# A minibinder against a PqqD family protein

## The starting design

The starting design was an 83-residue minibinder, with three helices and a short strand, set against a PqqD family protein from Victivallales.

Target sequence: MKIKDGYILREIAEIPVAVPVNDAARSFNGMIRLNSTGAFLWRLLERKMEKEQLAEACVCRYRIDRSEAEKHVTEFLDLLRKNGLLDE

Starting binder sequence: SLRLKRLYRRYRRRFRRLLRKDELSPSEAREMKMLYHRVVNLRPILIAMGEEPDAEEEEEEEEAEEEGNKFPPKMVLYRWNHQ

Predicted complex (target, then binder):
């Protein structure tokens, strides 16, 4: 799974923001604010990733339990999916 | 110039305040779109003029920018009004 093509992750006023470009701008007119952890997962998802790889990256980066990482990664992926941002 | 730097800092401050909101009114959404373009366009001009546009603005906001660990991940979508 990965983020759909046509989004650029930027840092604007030191805030991570994903902005649609090209074809994505034709279907989504707006922007996406992320916190630092959301931006971390977004950046990983700019390449094809499995859920288990994302959870492991969170465990290593943030020193949280694997089950906690899996829960929050699943919730973040579901949010991406709900908003049509995920290419599976 | 000092005037352009003050204008940029005002736009950056307002932009950051709007980004704290999880929902925007139609007028706030229009303003955020405008501020995005102004901040993005003015920053490189000020840097080319030898200014340091971001450091002073961050201090004035008094935001607690904690290094790292803001779990869980958060995402907020802002949609511009369609006229």
């Amino acid at each position: 799974m990965k983020i759909k093509d046509g989004y650029i992750l930027r840092e604007i006023a030191e805030i991570p923001v994903a902005v649609p470009v090209n074809d994505a701008a034709r279907s989504f007119n707006g922007m996406i604010r992320l916190n630092s952890t959301g931006a971390f997962l977004w950046r990983l998802l700019e390449r094809k990733m499995e859920k288990e790889q994302l959870a492991e990256a969170c465990v290593c980066r943030y020193r949280i339990d694997r089950s906690e990482a899996e829960k929050h990664v699943t919730e973040f992926l579901d949010l991406l999916r709900k908003n049509g941002l995920l290419d599976e | 110039s000092l005037r352009l730097k003050r204008l940029y800092r005002r736009y950056r401050r307002r932009f950051r305040r709007l980004l704290r909101k999880d929902e925007l009114s139609p007028s706030e959404a229009r303003e955020m779109k405008m501020l995005y373009h102004r901040v993005v366009n003015l920053r490189p001009i000020l840097i080319a003029m030898g200014e340091e546009p971001d450091a002073e603005e961050e201090e004035e906001e008094e935001e607690a920018e904690e290094e790292g660990n803001k779990f869980p991940p958060k995402m907020v979508l802002y949609r511009w009004n369609h006229q």

All structures and binding effects described here were computed, not observed in experiments.

The binder's strand paired with the target's, with backbone hydrogen bonds running from binder K74, V76, Y78 and W80 to target N35, R33, M31 and N29, respectively. Binder P73 and M75 lay against a largely hydrophobic surface that included target L34, L41, F76 and L80. The first two helices covered target I12, A13, I15 and M31, while binder R12 and D22 formed salt bridges with target E14 and R33.

Each candidate was made from the current lead, initially this design, and compared with it. Residues belong to the binder unless marked as the target's.

## R16Q, V40A and G68N

The candidate carrying R16Q, V40A and G68N was predicted to bind more weakly. Q16 kept the hydrogen bond to the backbone of target A13 but lost target I15, and A40 no longer reached target I12. Position 68 remained unengaged. Thinner coverage of these isoleucines may explain the result.

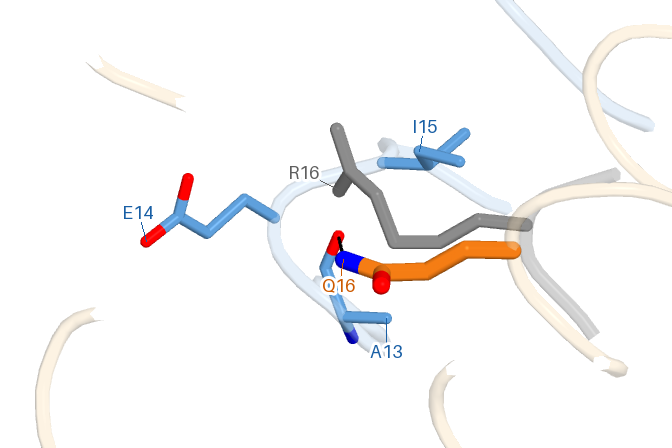
R16Q beside target A13, E14 and I15, with the old side chain gray, the new one orange and target residues blue. In every panel, a dashed line is a polar contact in that particular model; the discussion ignores those that don't recur across predictions.

## F15W, R16M and R79Y

Together, F15W, R16M and R79Y gave a poorer predicted binder. In the first helix, W15 retained target I12 but lost target A13 and M31, while M16 gave up the hydrogen bond to target A13. Y79 met target F28 as arginine had, so the helix changes seem the likelier cause.

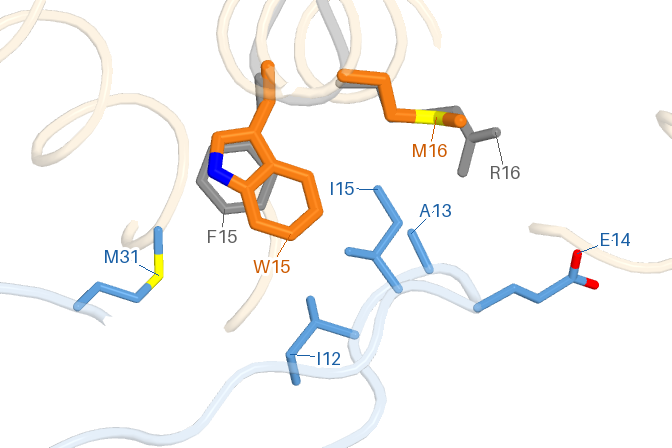
F15W and R16M near target I12, A13, I15 and M31.

## F15W, K70E and Y78N

Combining F15W, K70E and Y78N was predicted to be very harmful. The complex could not be modelled reliably, leaving the new contacts unknown. Y78 had rested against target M31 and R33, a surface that a small, polar asparagine would probably cover poorly, although any of the changes could have contributed.

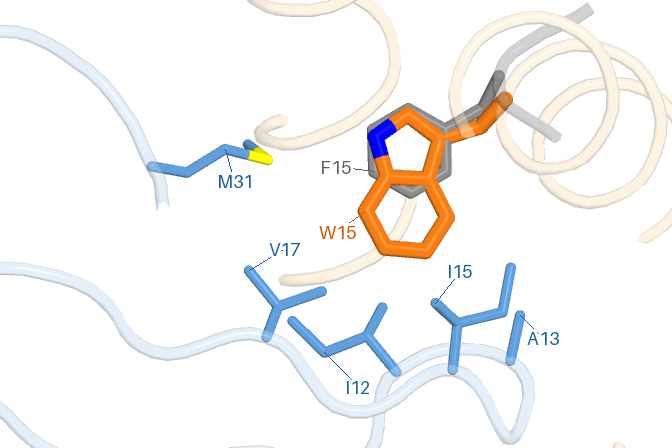
F15W with target I12, A13 and M31.

## E58K and L77F

E58K with L77F was predicted to be harmless but no improvement, and was not kept. Loop residue K58 reached target E14. On the strand, F77 kept leucine's contacts with target F28 and N83 and added target I32, L79 and L85. The broader contact brought no evident advantage.

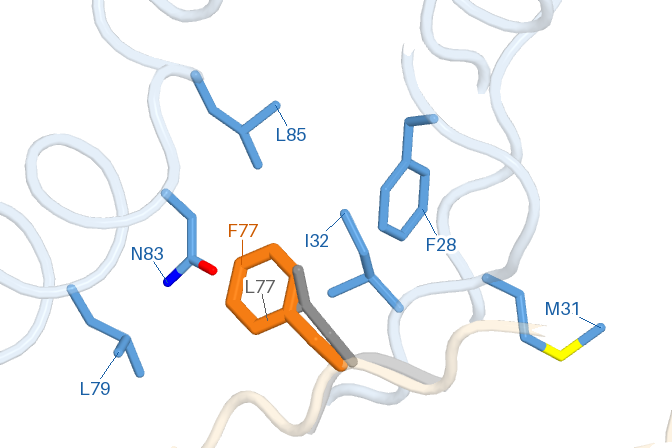
L77F among target F28, I32, L79, N83 and L85.

## F71H and R79N

F71H and R79N left predicted binding about the same, and the current lead stayed. F71 had lain against target T37, C58, Y62, I64 and H72, whereas H71 made only a backbone hydrogen bond to target T37. N79 still met target F28. The phenyl ring thus appeared dispensable despite its many neighbours.

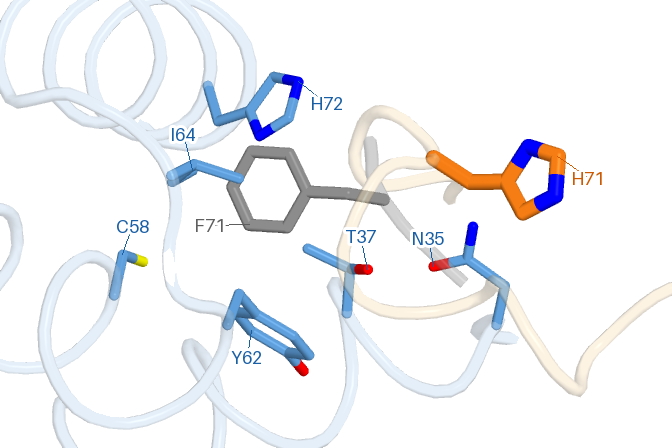
F71H near target T37, C58, Y62, I64 and H72.

## R20E, V76E and Y78W

With R20E, V76E and Y78W, the candidate was predicted to bind much more weakly. No dependable placement emerged. V76 and Y78 had paired with target R33 and M31, while R20 only grazed target R33. Glutamate favors strands less than valine does, and tryptophan needs more room than tyrosine, so the pairing may have suffered.

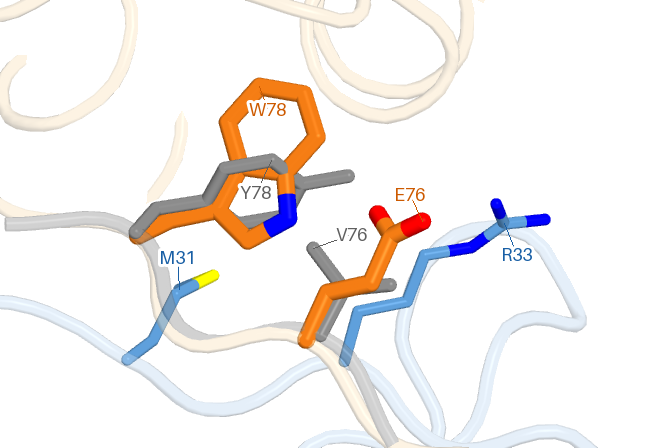
Y78W and V76E beside target M31 and R33.

## L19Y, N69H and P73K

L19Y, N69H and P73K produced a far poorer predicted binder. Its position on the target was uncertain. L19 had contacted target I15 and R33, and P73 target T37, L41 and F76, while N69 had been free. Extra bulk at 19 or charge at 73 could have disturbed those fits.

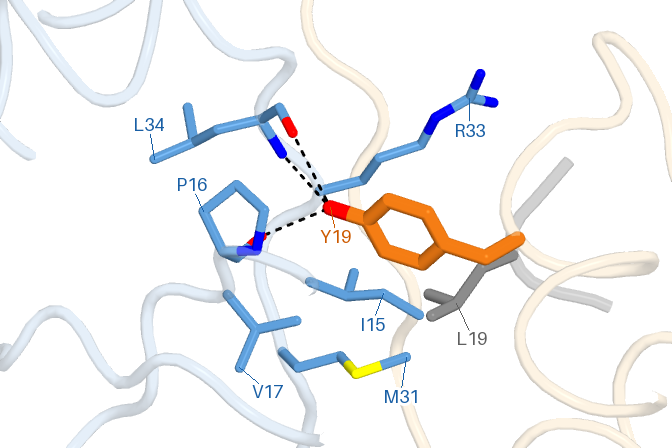
L19Y near target I15, V17, M31 and R33.

## N69S and M75Y

The pair N69S and M75Y was predicted to be harmful. S69 stayed out of contact. Y75 kept methionine's hydrophobic partners, added target F76, and hydrogen-bonded to target N83 and the backbone of target L79, although Y78 lost its hydrogen bond to target R33. The gains do not explain the outcome; perhaps the ring was too bulky.

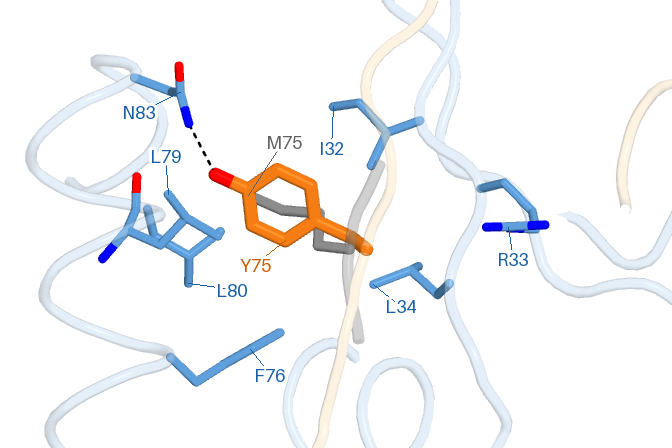
M75Y among target I32, L34, F76, L79, L80 and N83.

## K70M, V76F and Y78F

The candidate with K70M, V76F and Y78F was predicted to bind more weakly. Strand pairing survived, but F78 lacked the hydroxyl to bond with target R33, and D22 lost its salt bridge to that residue. Position 70 also lost its backbone hydrogen bonds to target N35 and T37. These polar losses plausibly added up.

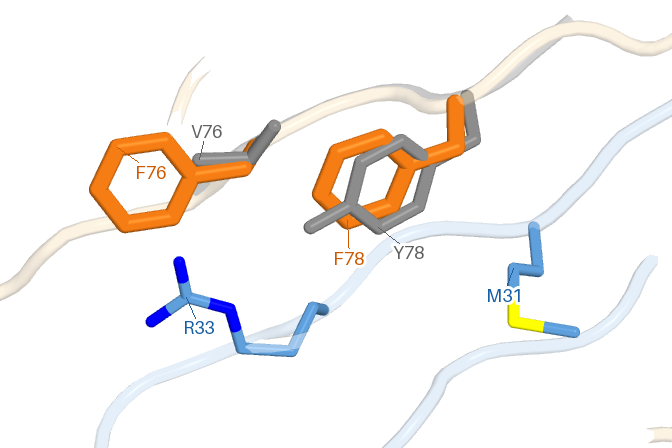
Y78F and V76F alongside target M31 and R33.

## D22E, E58P and P73L

D22E, E58P and P73L were predicted to be neutral overall and were not adopted. E22 lost the salt bridge to target R33, and P58 stayed clear of the interface. L73 kept target F76 but traded target T37 and L41 for target E75, suggesting that this loop position tolerated another nonpolar residue.

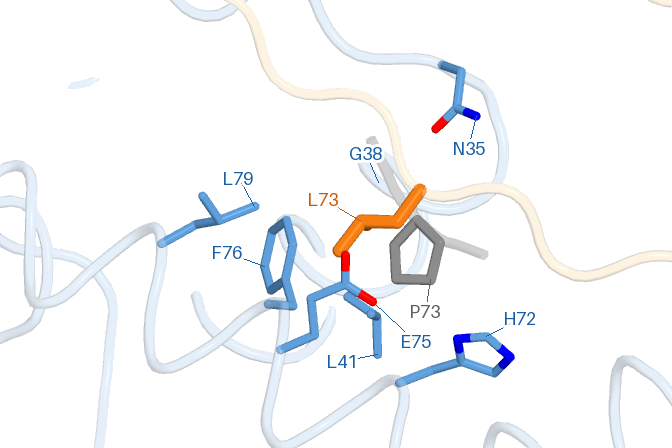
P73L near target L41, E75 and F76.

## M32Q and F71Q

M32Q with F71Q gave a better predicted binder, which became the current lead. In the second helix, Q32 settled against target M31, which methionine had only brushed. Q71 exchanged the ring's contacts for a backbone hydrogen bond to target T37. H71 had done likewise without benefit, hinting at a role for Q32, but neither change was isolated.

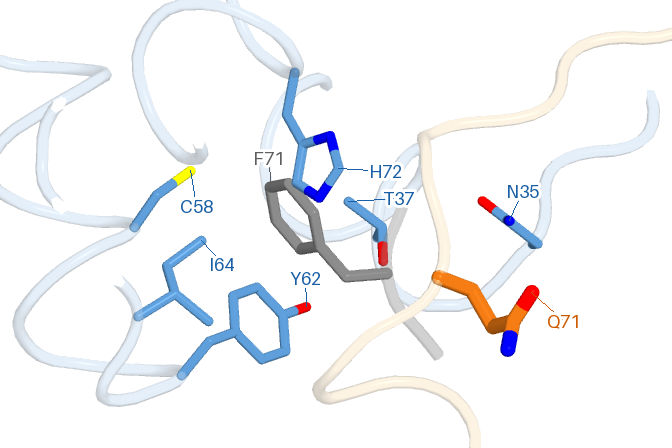
F71Q with target T37, C58, Y62, I64 and H72.

## R12Y, F15V and Q32N

R12Y, F15V and Q32N were predicted to be harmful. Y12 could not maintain the salt bridge to target E14. V15 lost target M31, and the shorter N32 scarcely reached it. Both the charge pair and coverage of that methionine may have mattered.

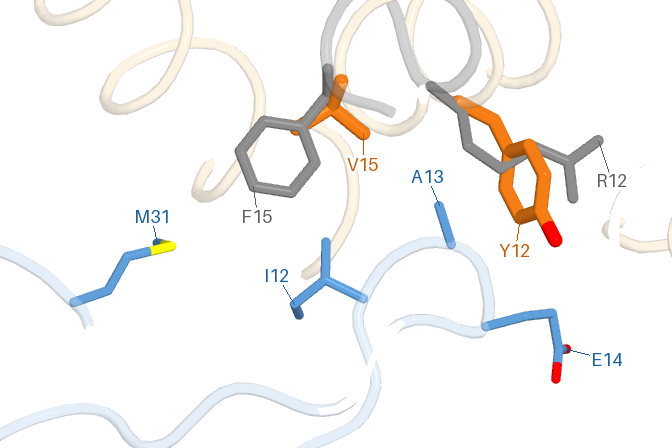
F15V and R12Y beside target I12, A13, E14 and M31.

## G68L and K74H

Introducing G68L and K74H yielded a poorer predicted binder. In the current lead, the backbone of G68 in the third helix bonded to target T37; L68 lost this bond and only skimmed target Y62. H74 preserved the bonds to target N35 and removed a positive charge near target R33, but any relief was apparently outweighed.

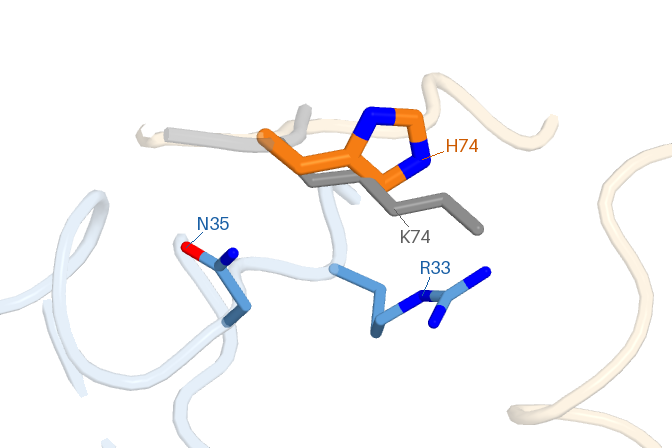
K74H next to target R33 and N35.

## R20M, G68L and K74H

With R20M added to G68L and K74H, the candidate was again predicted to bind more weakly than the current lead. M20, like arginine, hardly met target R33. H74 held target N35, and L68 again lacked the bond to target T37, a possible shared cause.

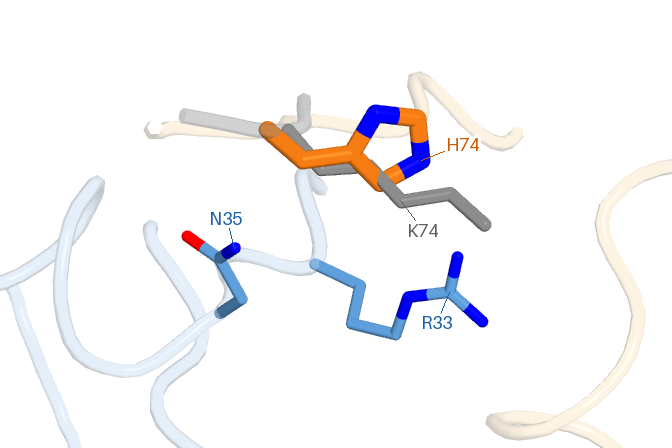
K74H and target residues R33 and N35.

## E57L, G68L and M75V

E57L, G68L and M75V were predicted to be helpful and were carried forward. L57 only brushed target E14, but this time the backbone of L68 bonded to target N35. Nearby, N69 bonded to the backbone of target S36 and E65 formed a salt bridge with target R33, although R12, R16 and D22 lost theirs.

V75 covered a smaller patch than methionine, meeting target L34 and F76. A compact, strand-favoring valine may have let the third helix settle differently, though its contribution was not isolated.

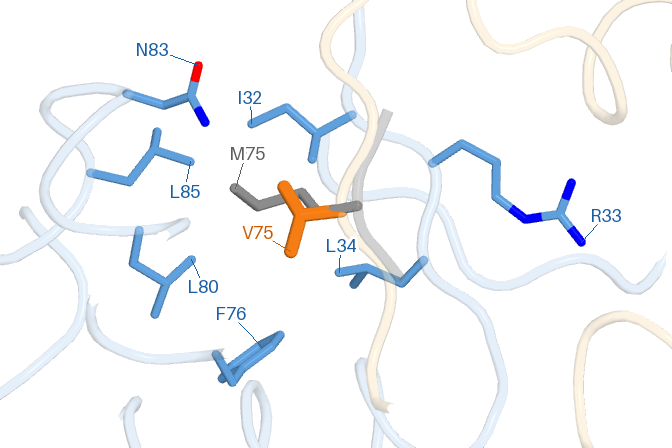
M75V among target I32, L34, F76 and L80.

## R20M, K70R and K74H

The candidate combining R20M, K70R and K74H was predicted to bind more tightly and became the current lead. M20 remained peripheral and R70 made no lasting contact. H74 hydrogen-bonded to target R33 and N35 and paired with the latter's backbone, while the R12 and D22 salt bridges returned in place of E65's. R20M and K74H had earlier appeared in a poorer candidate, so their value probably depended on the surrounding sequence.

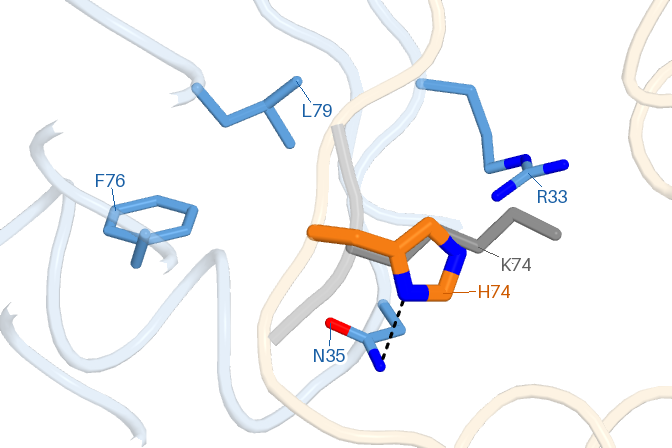
K74H with target R33, N35, F76 and L79.

## L19F, D54V and H74N

L19F, D54V and H74N were predicted to be strongly harmful. N74 retained backbone bonds to target N35 but lost histidine's side-chain bonds to target R33 and N35. F19 spread onto target V17 and M31, and loop position 54 lost contact with target E14. The lost bonds are a plausible cause, as is crowding at 19.

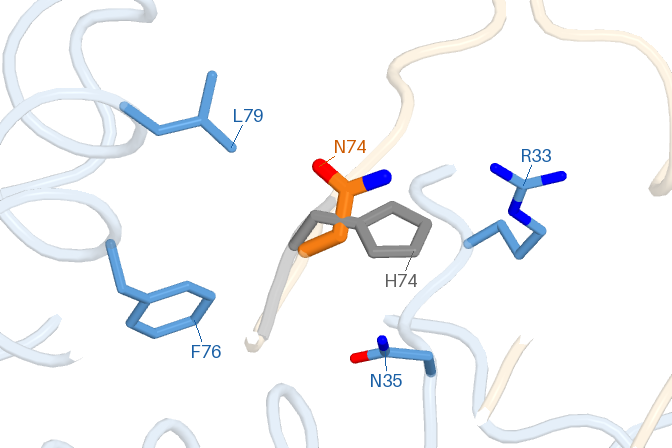
H74N with target R33, N35, F76 and L79.

## L68M, N69Y and Y78F

L68M, N69Y and Y78F made a far poorer predicted binder. M68 let go of target R33 and N35, and Y69 exchanged hydrogen bonds with target S36 for contact with target Y62 and I64. F78 kept tyrosine's contacts, which suggests that the damage arose mainly in the third helix.

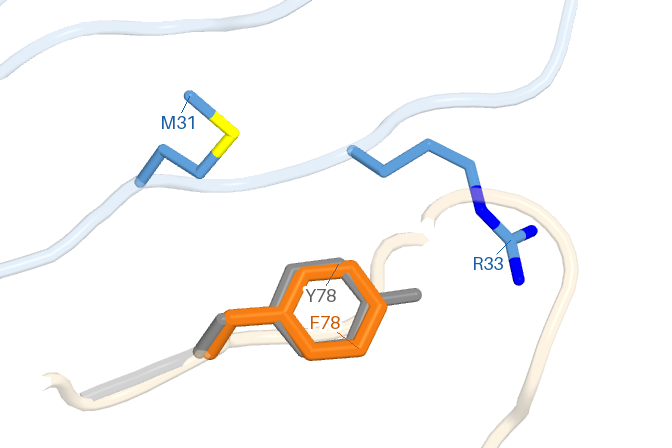
Y78F beside target M31 and R33.

## The final design

The best design carried R20M, M32Q, E57L, G68L, K70R, F71Q, K74H and M75V, and was predicted to bind far more tightly than the starting design. Its interface was modelled with confidence.

Final binder sequence: SLRLKRLYRRYRRRFRRLLMKDELSPSEAREQKMLYHRVVNLRPILIAMGEEPDAELEEEEEEAEEELNRQPPHVVLYRWNHQ

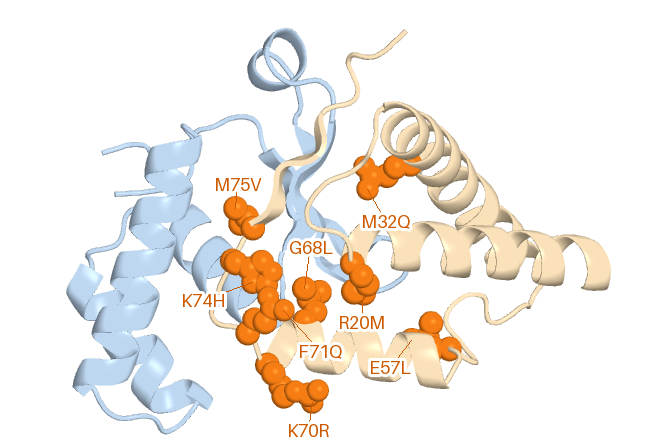
The final complex, with the target pale blue, the binder pale orange and side chains that differ from the start as orange spheres.

## What this target wants from a binder

The predictions favor a binder whose residues 74 to 80 pair along target N29 to N35. The preferred combination has histidine at 74 bonding to target R33 and N35, a compact valine at 75 facing target L34 and F76, valine at 76 and tyrosine at 78. Just upstream, they favor a nonpolar residue at 73, leucine at 68 against target R33 and N35, and asparagine at 69 bonding to target S36.

On the first two helices, they favor F15, L19, Q32, Y36 and V40 covering target I12, I15 and M31, with arginines at 12 and 16 engaging target E14 and the backbone of target A13. Position 71 appears not to need a ring.

Because changes came in groups, the cautions are inferences. The predictions disfavor tryptophan at 15, aromatic residues at 19, 69, 75 and 76, glutamate at 76, shorter side chains at 15, 32 and 40, lysine at 73, asparagine at 74 and replacement of Y78.